Designing a minibinder against THO complex subunit 1

This site on THO complex subunit 1 poses an awkward chemical problem. It is a largely helical surface where a few aliphatic side chains lie among charged and polar ones, so a binder must cover the greasy patches while making up for the water it strips from their neighbours.

The target sequence: MTGEQIESFAIRLGEQWKALAPYLEMKDSDIRQIELDSEDMKMRAKQLLVAWQDQEGAHATPENLITALNKAGLSDLAESLTNDTDSSS

The starting 73-residue minibinder: SKRFIRVKRLRPGGYYFVVSPEAKDEVLRRLKEKGIEEKYYRIYEDSDGNYELYVNRKKQERVYRIMMEIARQ

In silico complex, binder last:
Amino acid sequence: MTGEQIESFAIRLGEQWKALAPYLEMKDSDIRQIELDSEDMKMRAKQLLVAWQDQEGAHATPENLITALNKAGLSDLAESLTNDTDSSS
Amino acid sequence: SKRFIRVKRLRPGGYYFVVSPEAKDEVLRRLKEKGIEEKYYRIYEDSDGNYELYVNRKKQERVYRIMMEIARQ
């Protein structure tokens, strides 16, 4: 995912970042660090997505994120991201 | 008896500390003495009775130096 895609989705993910984190294979230690580094839910969500991208490299795709969102029970967000990736931009 | 401080690596590019119960009070005292405000760290007890100390990334290098001073005593 691009930095702009991450930034845009981080805003929507917001406070749900912590529910998503286990399905991106983040450890409790990663979650604790994210919470300590900022109180802003957008920044926490961004840090989560950046950590996931660093972990997965080329496999950090919108499709894999959508899969994780559905597994986390965040299907409204998954559908929102699907619509964004299907759009002209 | 078995006072220790261990460094644990995080992704991306961070770390936290595991602190024995014997070292906990001195660690907290030294952080306060060195001006590290409580908002920059969190402490959790692990299942072994040790403590995991997480530090805001802005303060990690300073805290690392403090921990190494304590560990050398």

At the outset, the binder's strands lie across target Ser29, Arg32, Gln33 and Leu36. The loop after strand 1 reaches target Ala51 and Asp54, and the start of helix 2 meets target Asp37. All structures and binding changes here are computed rather than measured, reflecting how a structure prediction model rates each variant's interface. Each candidate is made from, and compared with, the best design so far, called the baseline. Substitutions are always in the binder.

1. Consider Y40F, at a loop tyrosine that only grazes target Leu36. Predicted binding stays about the same, and the starting design remains the baseline. Phenylalanine brushes Leu36 just as lightly, which suggests that the hydroxyl contributes little.

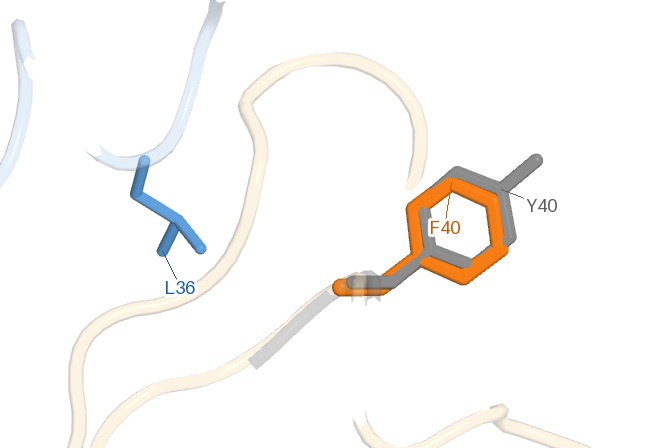
Y40F beside target Leu36, with the old side chain gray, the new one orange and target residues blue. Only one of the repeated predictions is pictured each time, with dashes for its possible hydrogen bonds; some don't hold up in repeat predictions, and the text doesn't count them.

2. This candidate combines R42T, V55I and R57A. Binder Arg42, on strand 3, rests on target Leu36; the Val55 backbone, on strand 4, hydrogen-bonds to target Gln33; and Arg57, on helix 2, holds target Asp37 through packing, a backbone hydrogen bond and a salt bridge. One would expect the variant to bind far more weakly, and it is dropped. The model cannot place it with confidence. Shortening both arginines plausibly removes useful contact, but no single substitution can be blamed.

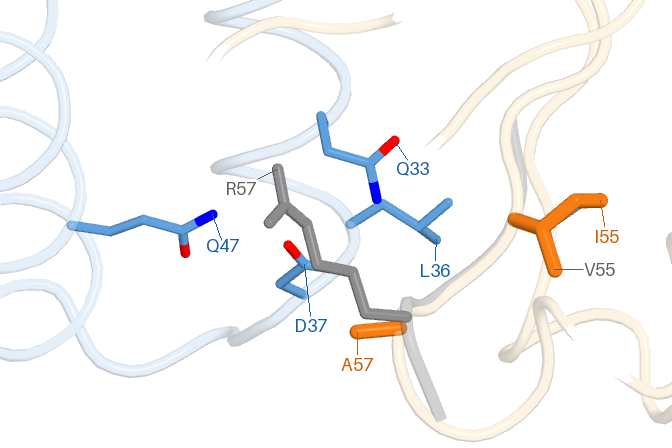
R57A and V55I, overlaid on the baseline's pose, with target Gln33, Leu36, Asp37 and Gln47.

3. L10P, R11H and R57L come together. Binder Leu10, on strand 1, lies against target Ser29 and Gln33, while Arg11 in the following loop pairs with target Asp54, and Arg57 with target Asp37. Per the model, binding falls steeply, so the baseline stands. No reliable arrangement of the complex emerges. Proline lacks the amide hydrogen used in strand pairing, and two salt-bridging arginines are gone, so there are several possible causes.

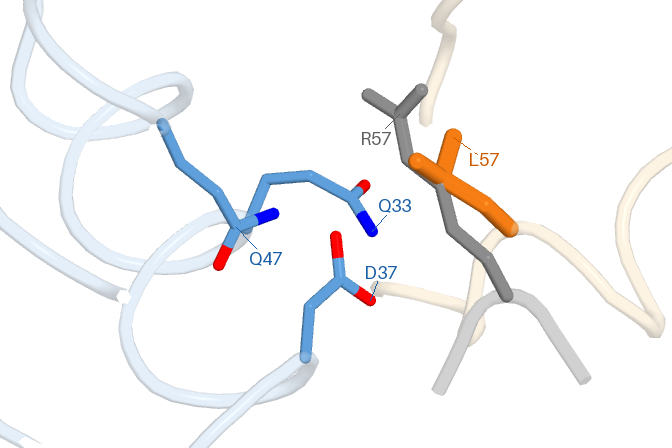
R57L with target Gln33, Asp37 and Gln47.

4. N56H alters the loop between strand 4 and helix 2, where the asparagine hydrogen-bonds to the backbone of target Leu36. The prediction marks it as strongly affinity-enhancing, and it becomes the baseline. His56 packs against target Leu36 and Asp37 and hydrogen-bonds to the backbone of Asp37. The imidazole probably suits this spot because it offers a flat packing face while still satisfying a backbone polar group.

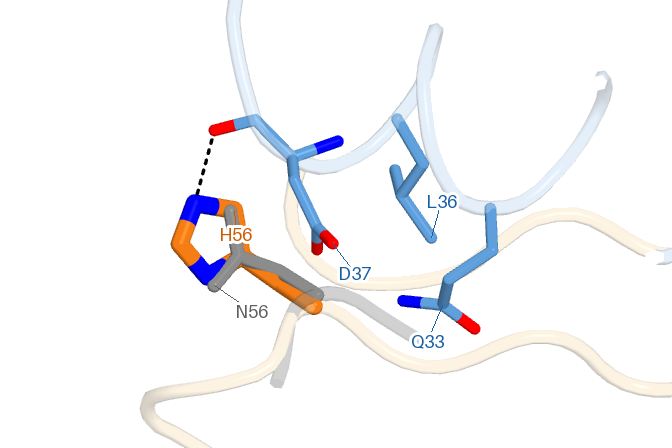
N56H with target Gln33, Leu36 and Asp37.

5. R11L replaces a loop arginine that, in this baseline, touches target Gln55 and makes both a salt bridge to target Asp54 and a hydrogen bond to its backbone. Computed affinity roughly matches the baseline, which is kept. Leu11 retains only the Gln55 contact. The polar links seem to bring little net benefit, perhaps because water solvates those groups about as well.

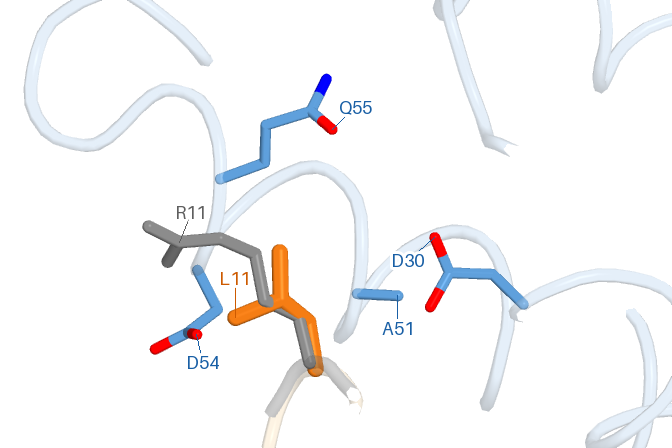
R11L with target Asp30, Ala51, Asp54 and Gln55.

6. Take M67V, on helix 2, where the methionine has no persistent contact with the target. It tends to leave predicted binding alone and is not carried forward. Valine makes no lasting contact either, as befits a position away from the interface.

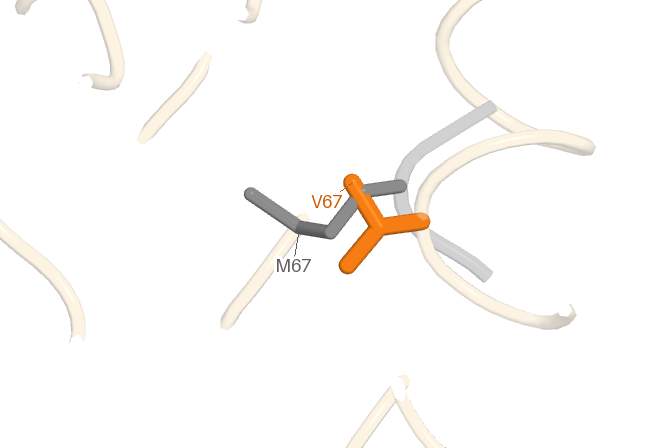
M67V, with no target residue near enough to draw.

7. Y44W enlarges a strand 3 aromatic that lies against target Arg32. This candidate is expected to bind much more weakly than the baseline and is set aside. There is no trustworthy pose from which to read new contacts. The bulkier indole may not fit beside the arginine, or may disturb its pairing with binder Glu52.

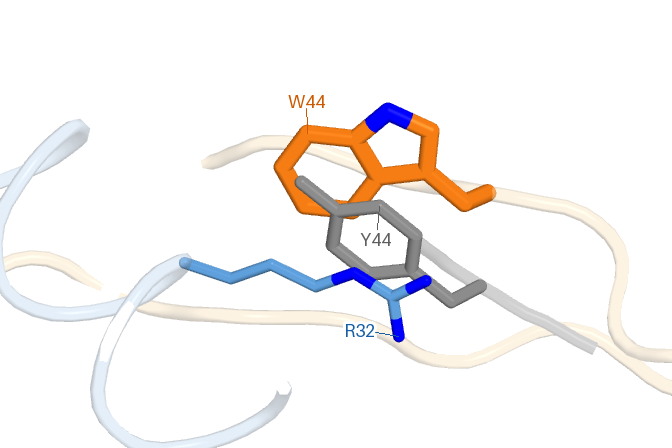
Y44W with target Arg32.

8. R11T, Y54L and H56Y span the interface. Binder Arg11 engages target Asp54 and Gln55, Tyr54 on strand 4 covers target Ser29 and Arg32, and His56 sits on target Leu36 and Asp37. Modelled binding moves sharply downward, and none of the three is kept. The complex is too uncertain to inspect. Losing the histidine that helped in candidate 4 is a reasonable suspect, though its effect is not isolated here.

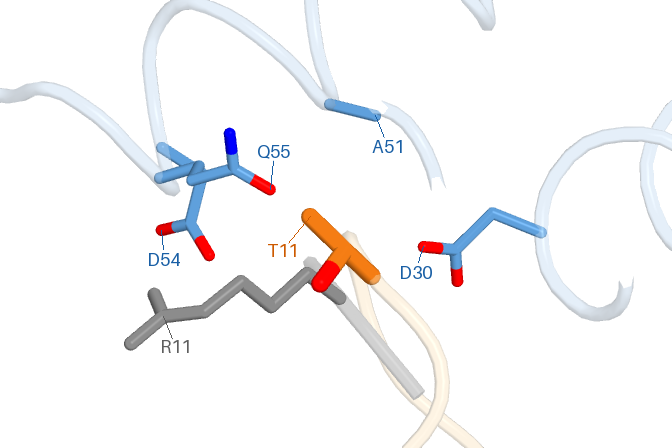
R11T with target Asp30, Ala51, Asp54 and Gln55.

9. R11I, Y54F and R57K replace the arginine at target Asp54 and Gln55, the tyrosine over target Ser29 and Arg32, and the arginine at target Asp37. The set is predicted to enhance affinity and becomes the baseline. Ile11 packs against target Met26, Asp30 and Gln55, and its backbone hydrogen-bonds to Asp30, while binder Pro12 loses contact with target Asp54. Phe54 keeps the tyrosine's partners. Lys57 keeps the packing and backbone hydrogen bond to Asp37, without the salt bridge. The loop's new seating may explain the gain, but the credit belongs to the three substitutions together.

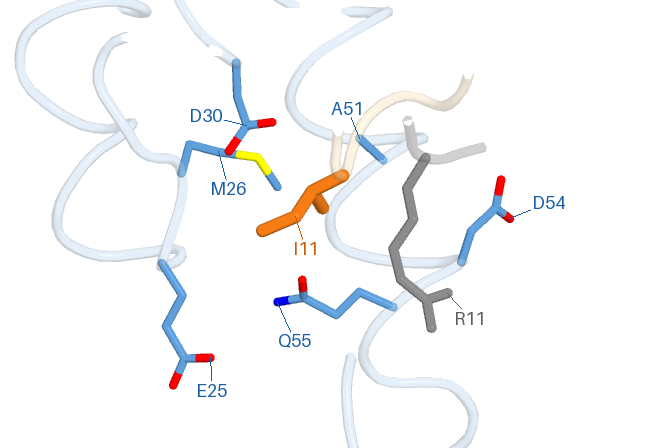
R11I with target Glu25, Met26, Asp30, Ala51, Asp54 and Gln55.

10. P12K puts lysine in place of the loop proline that now rests on target Asp30 and Ala51. Computed affinity decreases, and the baseline holds. Lys12 packs against target Ile34, Gln47 and Ala51, forms a salt bridge with Asp37 and hydrogen-bonds through its backbone to Asp30, which binder Leu10 now touches too. These contacts do not explain the loss. One possibility is that partly burying a charge costs more than the salt bridge repays.

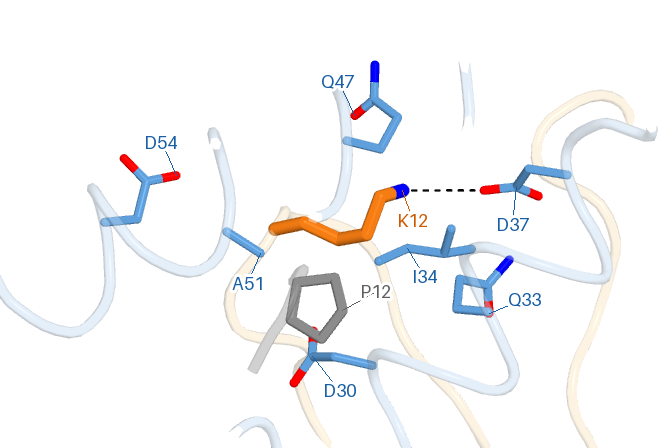
P12K with target Asp30, Gln33, Ile34, Asp37, Gln47, Ala51 and Asp54.

11. P12V exchanges the same proline, on target Asp30 and Ala51, for valine. This tends to improve predicted binding, and the candidate becomes the baseline. Val12 nestles among target Asp30, Gln33, Ile34 and Ala51, with a backbone hydrogen bond to Asp30. Binder Leu10 gains contact with Asp30, and Ile11 lets go of target Gln55. Replacing proline frees a backbone amide, but lysine makes that hydrogen bond too, so the advantage probably lies in valine's compact, nonpolar shape.

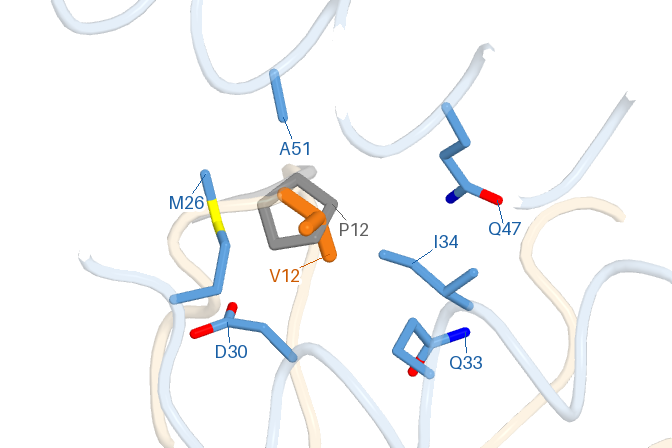
P12V with target Met26, Asp30, Gln33, Ile34, Gln47 and Ala51.

12. I11R returns arginine to the loop, where isoleucine contacts target Met26 and Asp30. One would expect about equally tight binding, and Ile11 stays. Arginine preserves those contacts, adds a salt bridge to target Glu25 and a hydrogen bond to its backbone, and bonds through its own backbone to target Gln55. It also presses against the like-charged target Lys27, and that repulsion may cancel the gains.

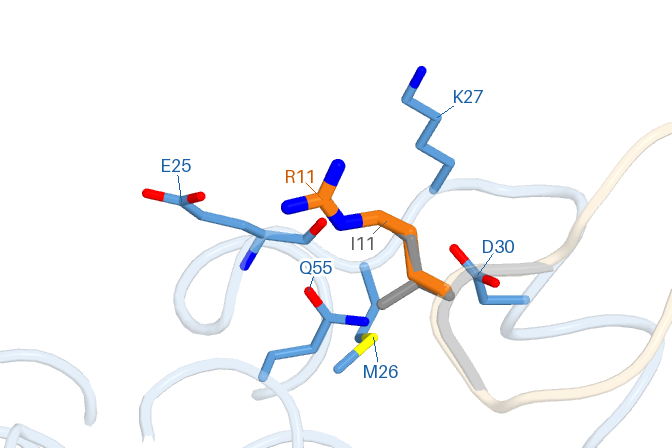
I11R with target Glu25, Met26, Lys27, Asp30 and Gln55.

13. Y15F removes the hydroxyl from a strand 2 tyrosine that just skims target Gln33. In the model, binding moves neither up nor down appreciably, and the baseline is unchanged. Phe15 is equally peripheral, so the interface appears to make little use of the hydroxyl.

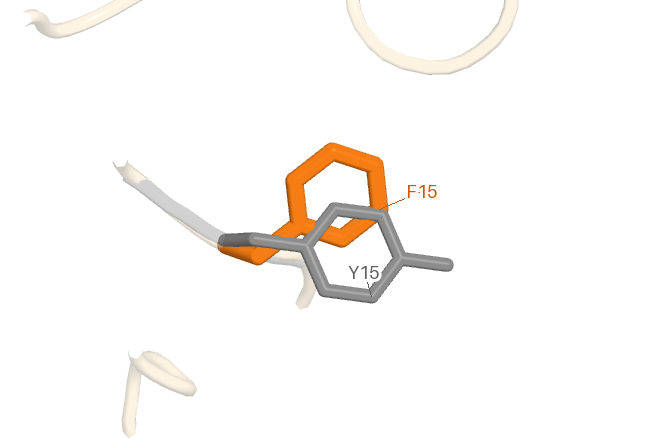
Y15F, with no target residue close enough to be shown.

14. Q60S shortens a helix 2 glutamine that hydrogen-bonds to target Gln33. The prediction reads as affinity-neutral, and glutamine is retained. Ser60 has no consistent contact with the target. The lost hydrogen bond is evidently dispensable in the model, perhaps because water can replace it.

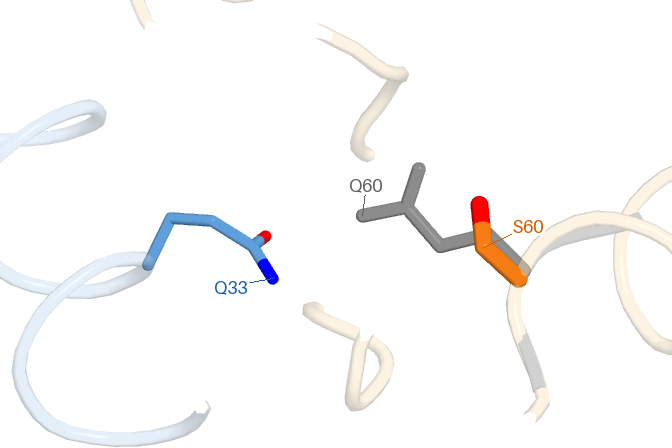
Q60S with target Gln33.

15. Y44D swaps the strand 3 ring lying on target Arg32 for a small acid. Predicted affinity is about level with the baseline, which keeps its tyrosine. Asp44 forms a salt bridge with Arg32, apparently a fair trade for the packing. Read alongside candidate 7, this suggests that a ring is optional here and that tryptophan's difficulty is its size or shape.

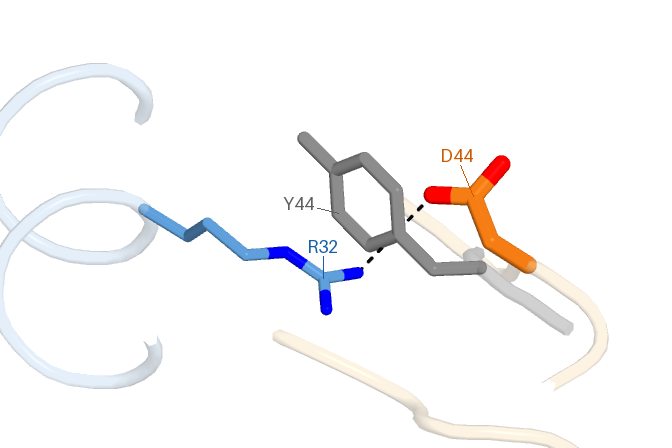
Y44D with target Arg32.

16. Consider E52K, which reverses the charge of the strand 4 glutamate paired with target Arg32. It greatly worsens predicted binding and is discarded. The model finds no convincing way to dock this candidate. The likely reason is electrostatic, since the arginine loses its counter-charge and would face another cation instead.

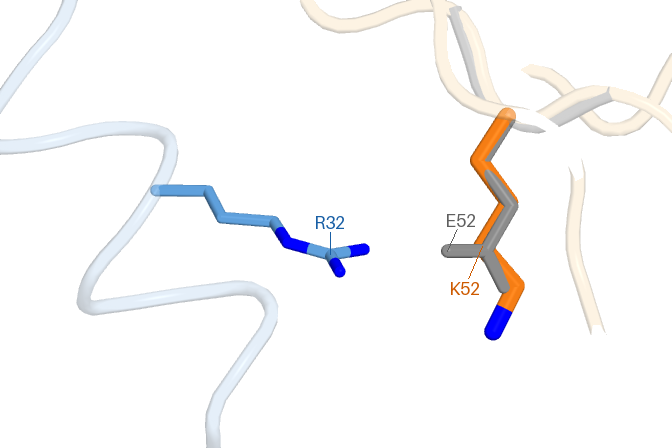
E52K, overlaid on the baseline's pose, with target Arg32.

17. V12Q, R42V and F54L arrive together. Binder Val12 sits among target Asp30, Gln33, Ile34 and Ala51, Arg42 leans on target Leu36, and Phe54 now covers target Ser29, Arg32 and Gln33. The variant is expected to bind far more weakly and is not adopted. Val42 and Leu54 keep their predecessors' partners. Gln12 adds hydrogen bonds to Asp30 but leaves Ile34 and Ala51. Binder Ile11 shifts from target Met26 to Ala51 and Gln55, and binder Glu52 loses its salt bridge to Arg32. The lost nonpolar packing and the broken ion pair could both matter, though the substitutions cannot be judged separately.

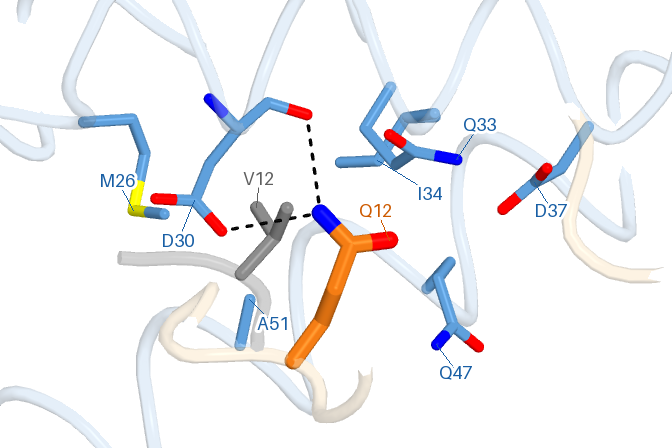
V12Q with target Met26, Asp30, Gln33, Ile34, Asp37, Gln47 and Ala51.

18. F54N replaces the strand 4 ring over target Ser29, Arg32 and Gln33 with a small amide. Per the model, binding hardly moves, and Phe54 remains. Asn54 hydrogen-bonds to the backbone of Ser29 and to Arg32 and Gln33. This polar patch seems to accept hydrogen bonding about as readily as aromatic cover.

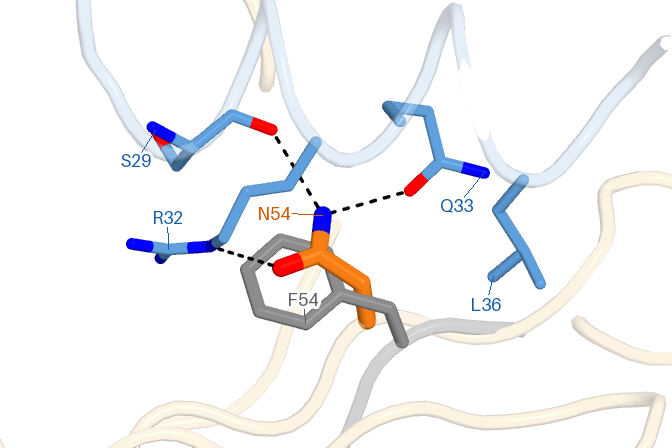
F54N with target Ser29, Arg32, Gln33 and Leu36.

19. K39L changes a loop lysine in glancing contact with target Leu36. The substitution is computed to be affinity-neutral and is not taken up. Leu39 hardly reaches Leu36 either, so its added hydrophobicity probably has little to act on.

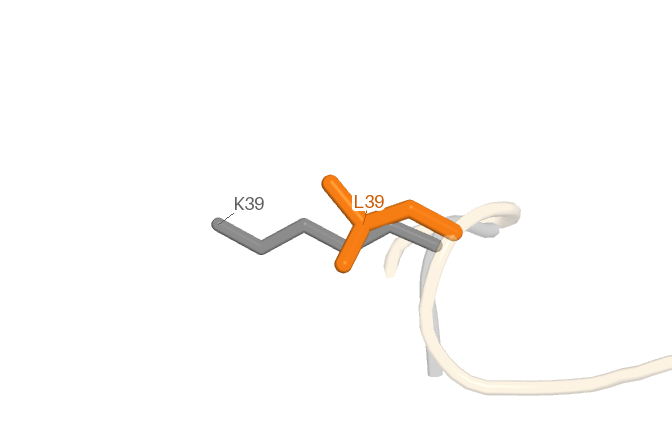
K39L, with no target residue within drawing range.

The best design overall is candidate 11, which carries R11I, P12V, Y54F, N56H and R57K. It is predicted to bind far better than the starting design, and its interface is modelled with confidence.

Its sequence: SKRFIRVKRLIVGGYYFVVSPEAKDEVLRRLKEKGIEEKYYRIYEDSDGNYELFVHKKKQERVYRIMMEIARQ

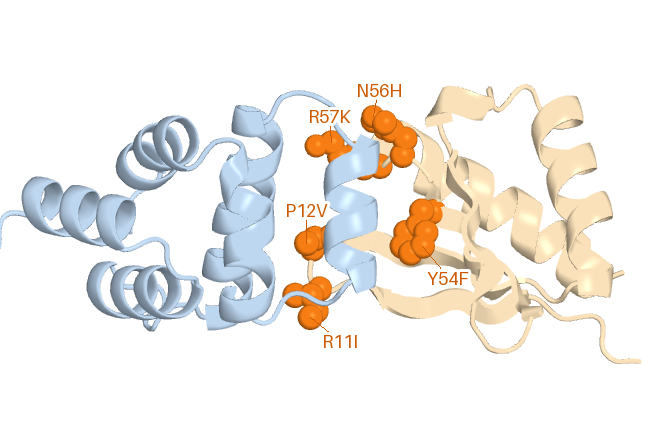
The final complex, with the target pale blue, the binder pale orange and the side chains that differ from the start as orange spheres.

The predictions favor a binder that lays its sheet along the target helix from Ser29 to Asp37 and fits a loop closely at each end of that stretch. The two gains traceable to single substitutions both lie in these loops. At binder position 56, the preference is for histidine, which packs against target Leu36 and Asp37 while hydrogen-bonding to the target backbone. At position 12, it is for compact, nonpolar valine against target Ile34 and Ala51. The binder's own backbone adds hydrogen bonds from positions 11 and 12 to target Asp30, from 55 to Gln33 and from 57 to Asp37.

On the sheet, the predictions favor keeping an acid at binder position 52, opposite target Arg32. Its neighbours can either pack or make polar bonds, with tyrosine or aspartate serving at 44 and phenylalanine or asparagine at 54. Position 11 accepts an aliphatic residue or arginine, and the substitutions tried at 15, 39, 40, 60 and 67 make little difference. It is prudent to keep binder Leu10, Arg42 and a long basic residue at 57, although the evidence for these comes only from combined substitutions.

The clearest things to avoid, by these predictions, are lysine at binder position 52, tryptophan at 44 and lysine at 12. More generally, an extra salt bridge does not by itself raise predicted affinity on this surface, which seems to reward a close fit supported by backbone hydrogen bonds.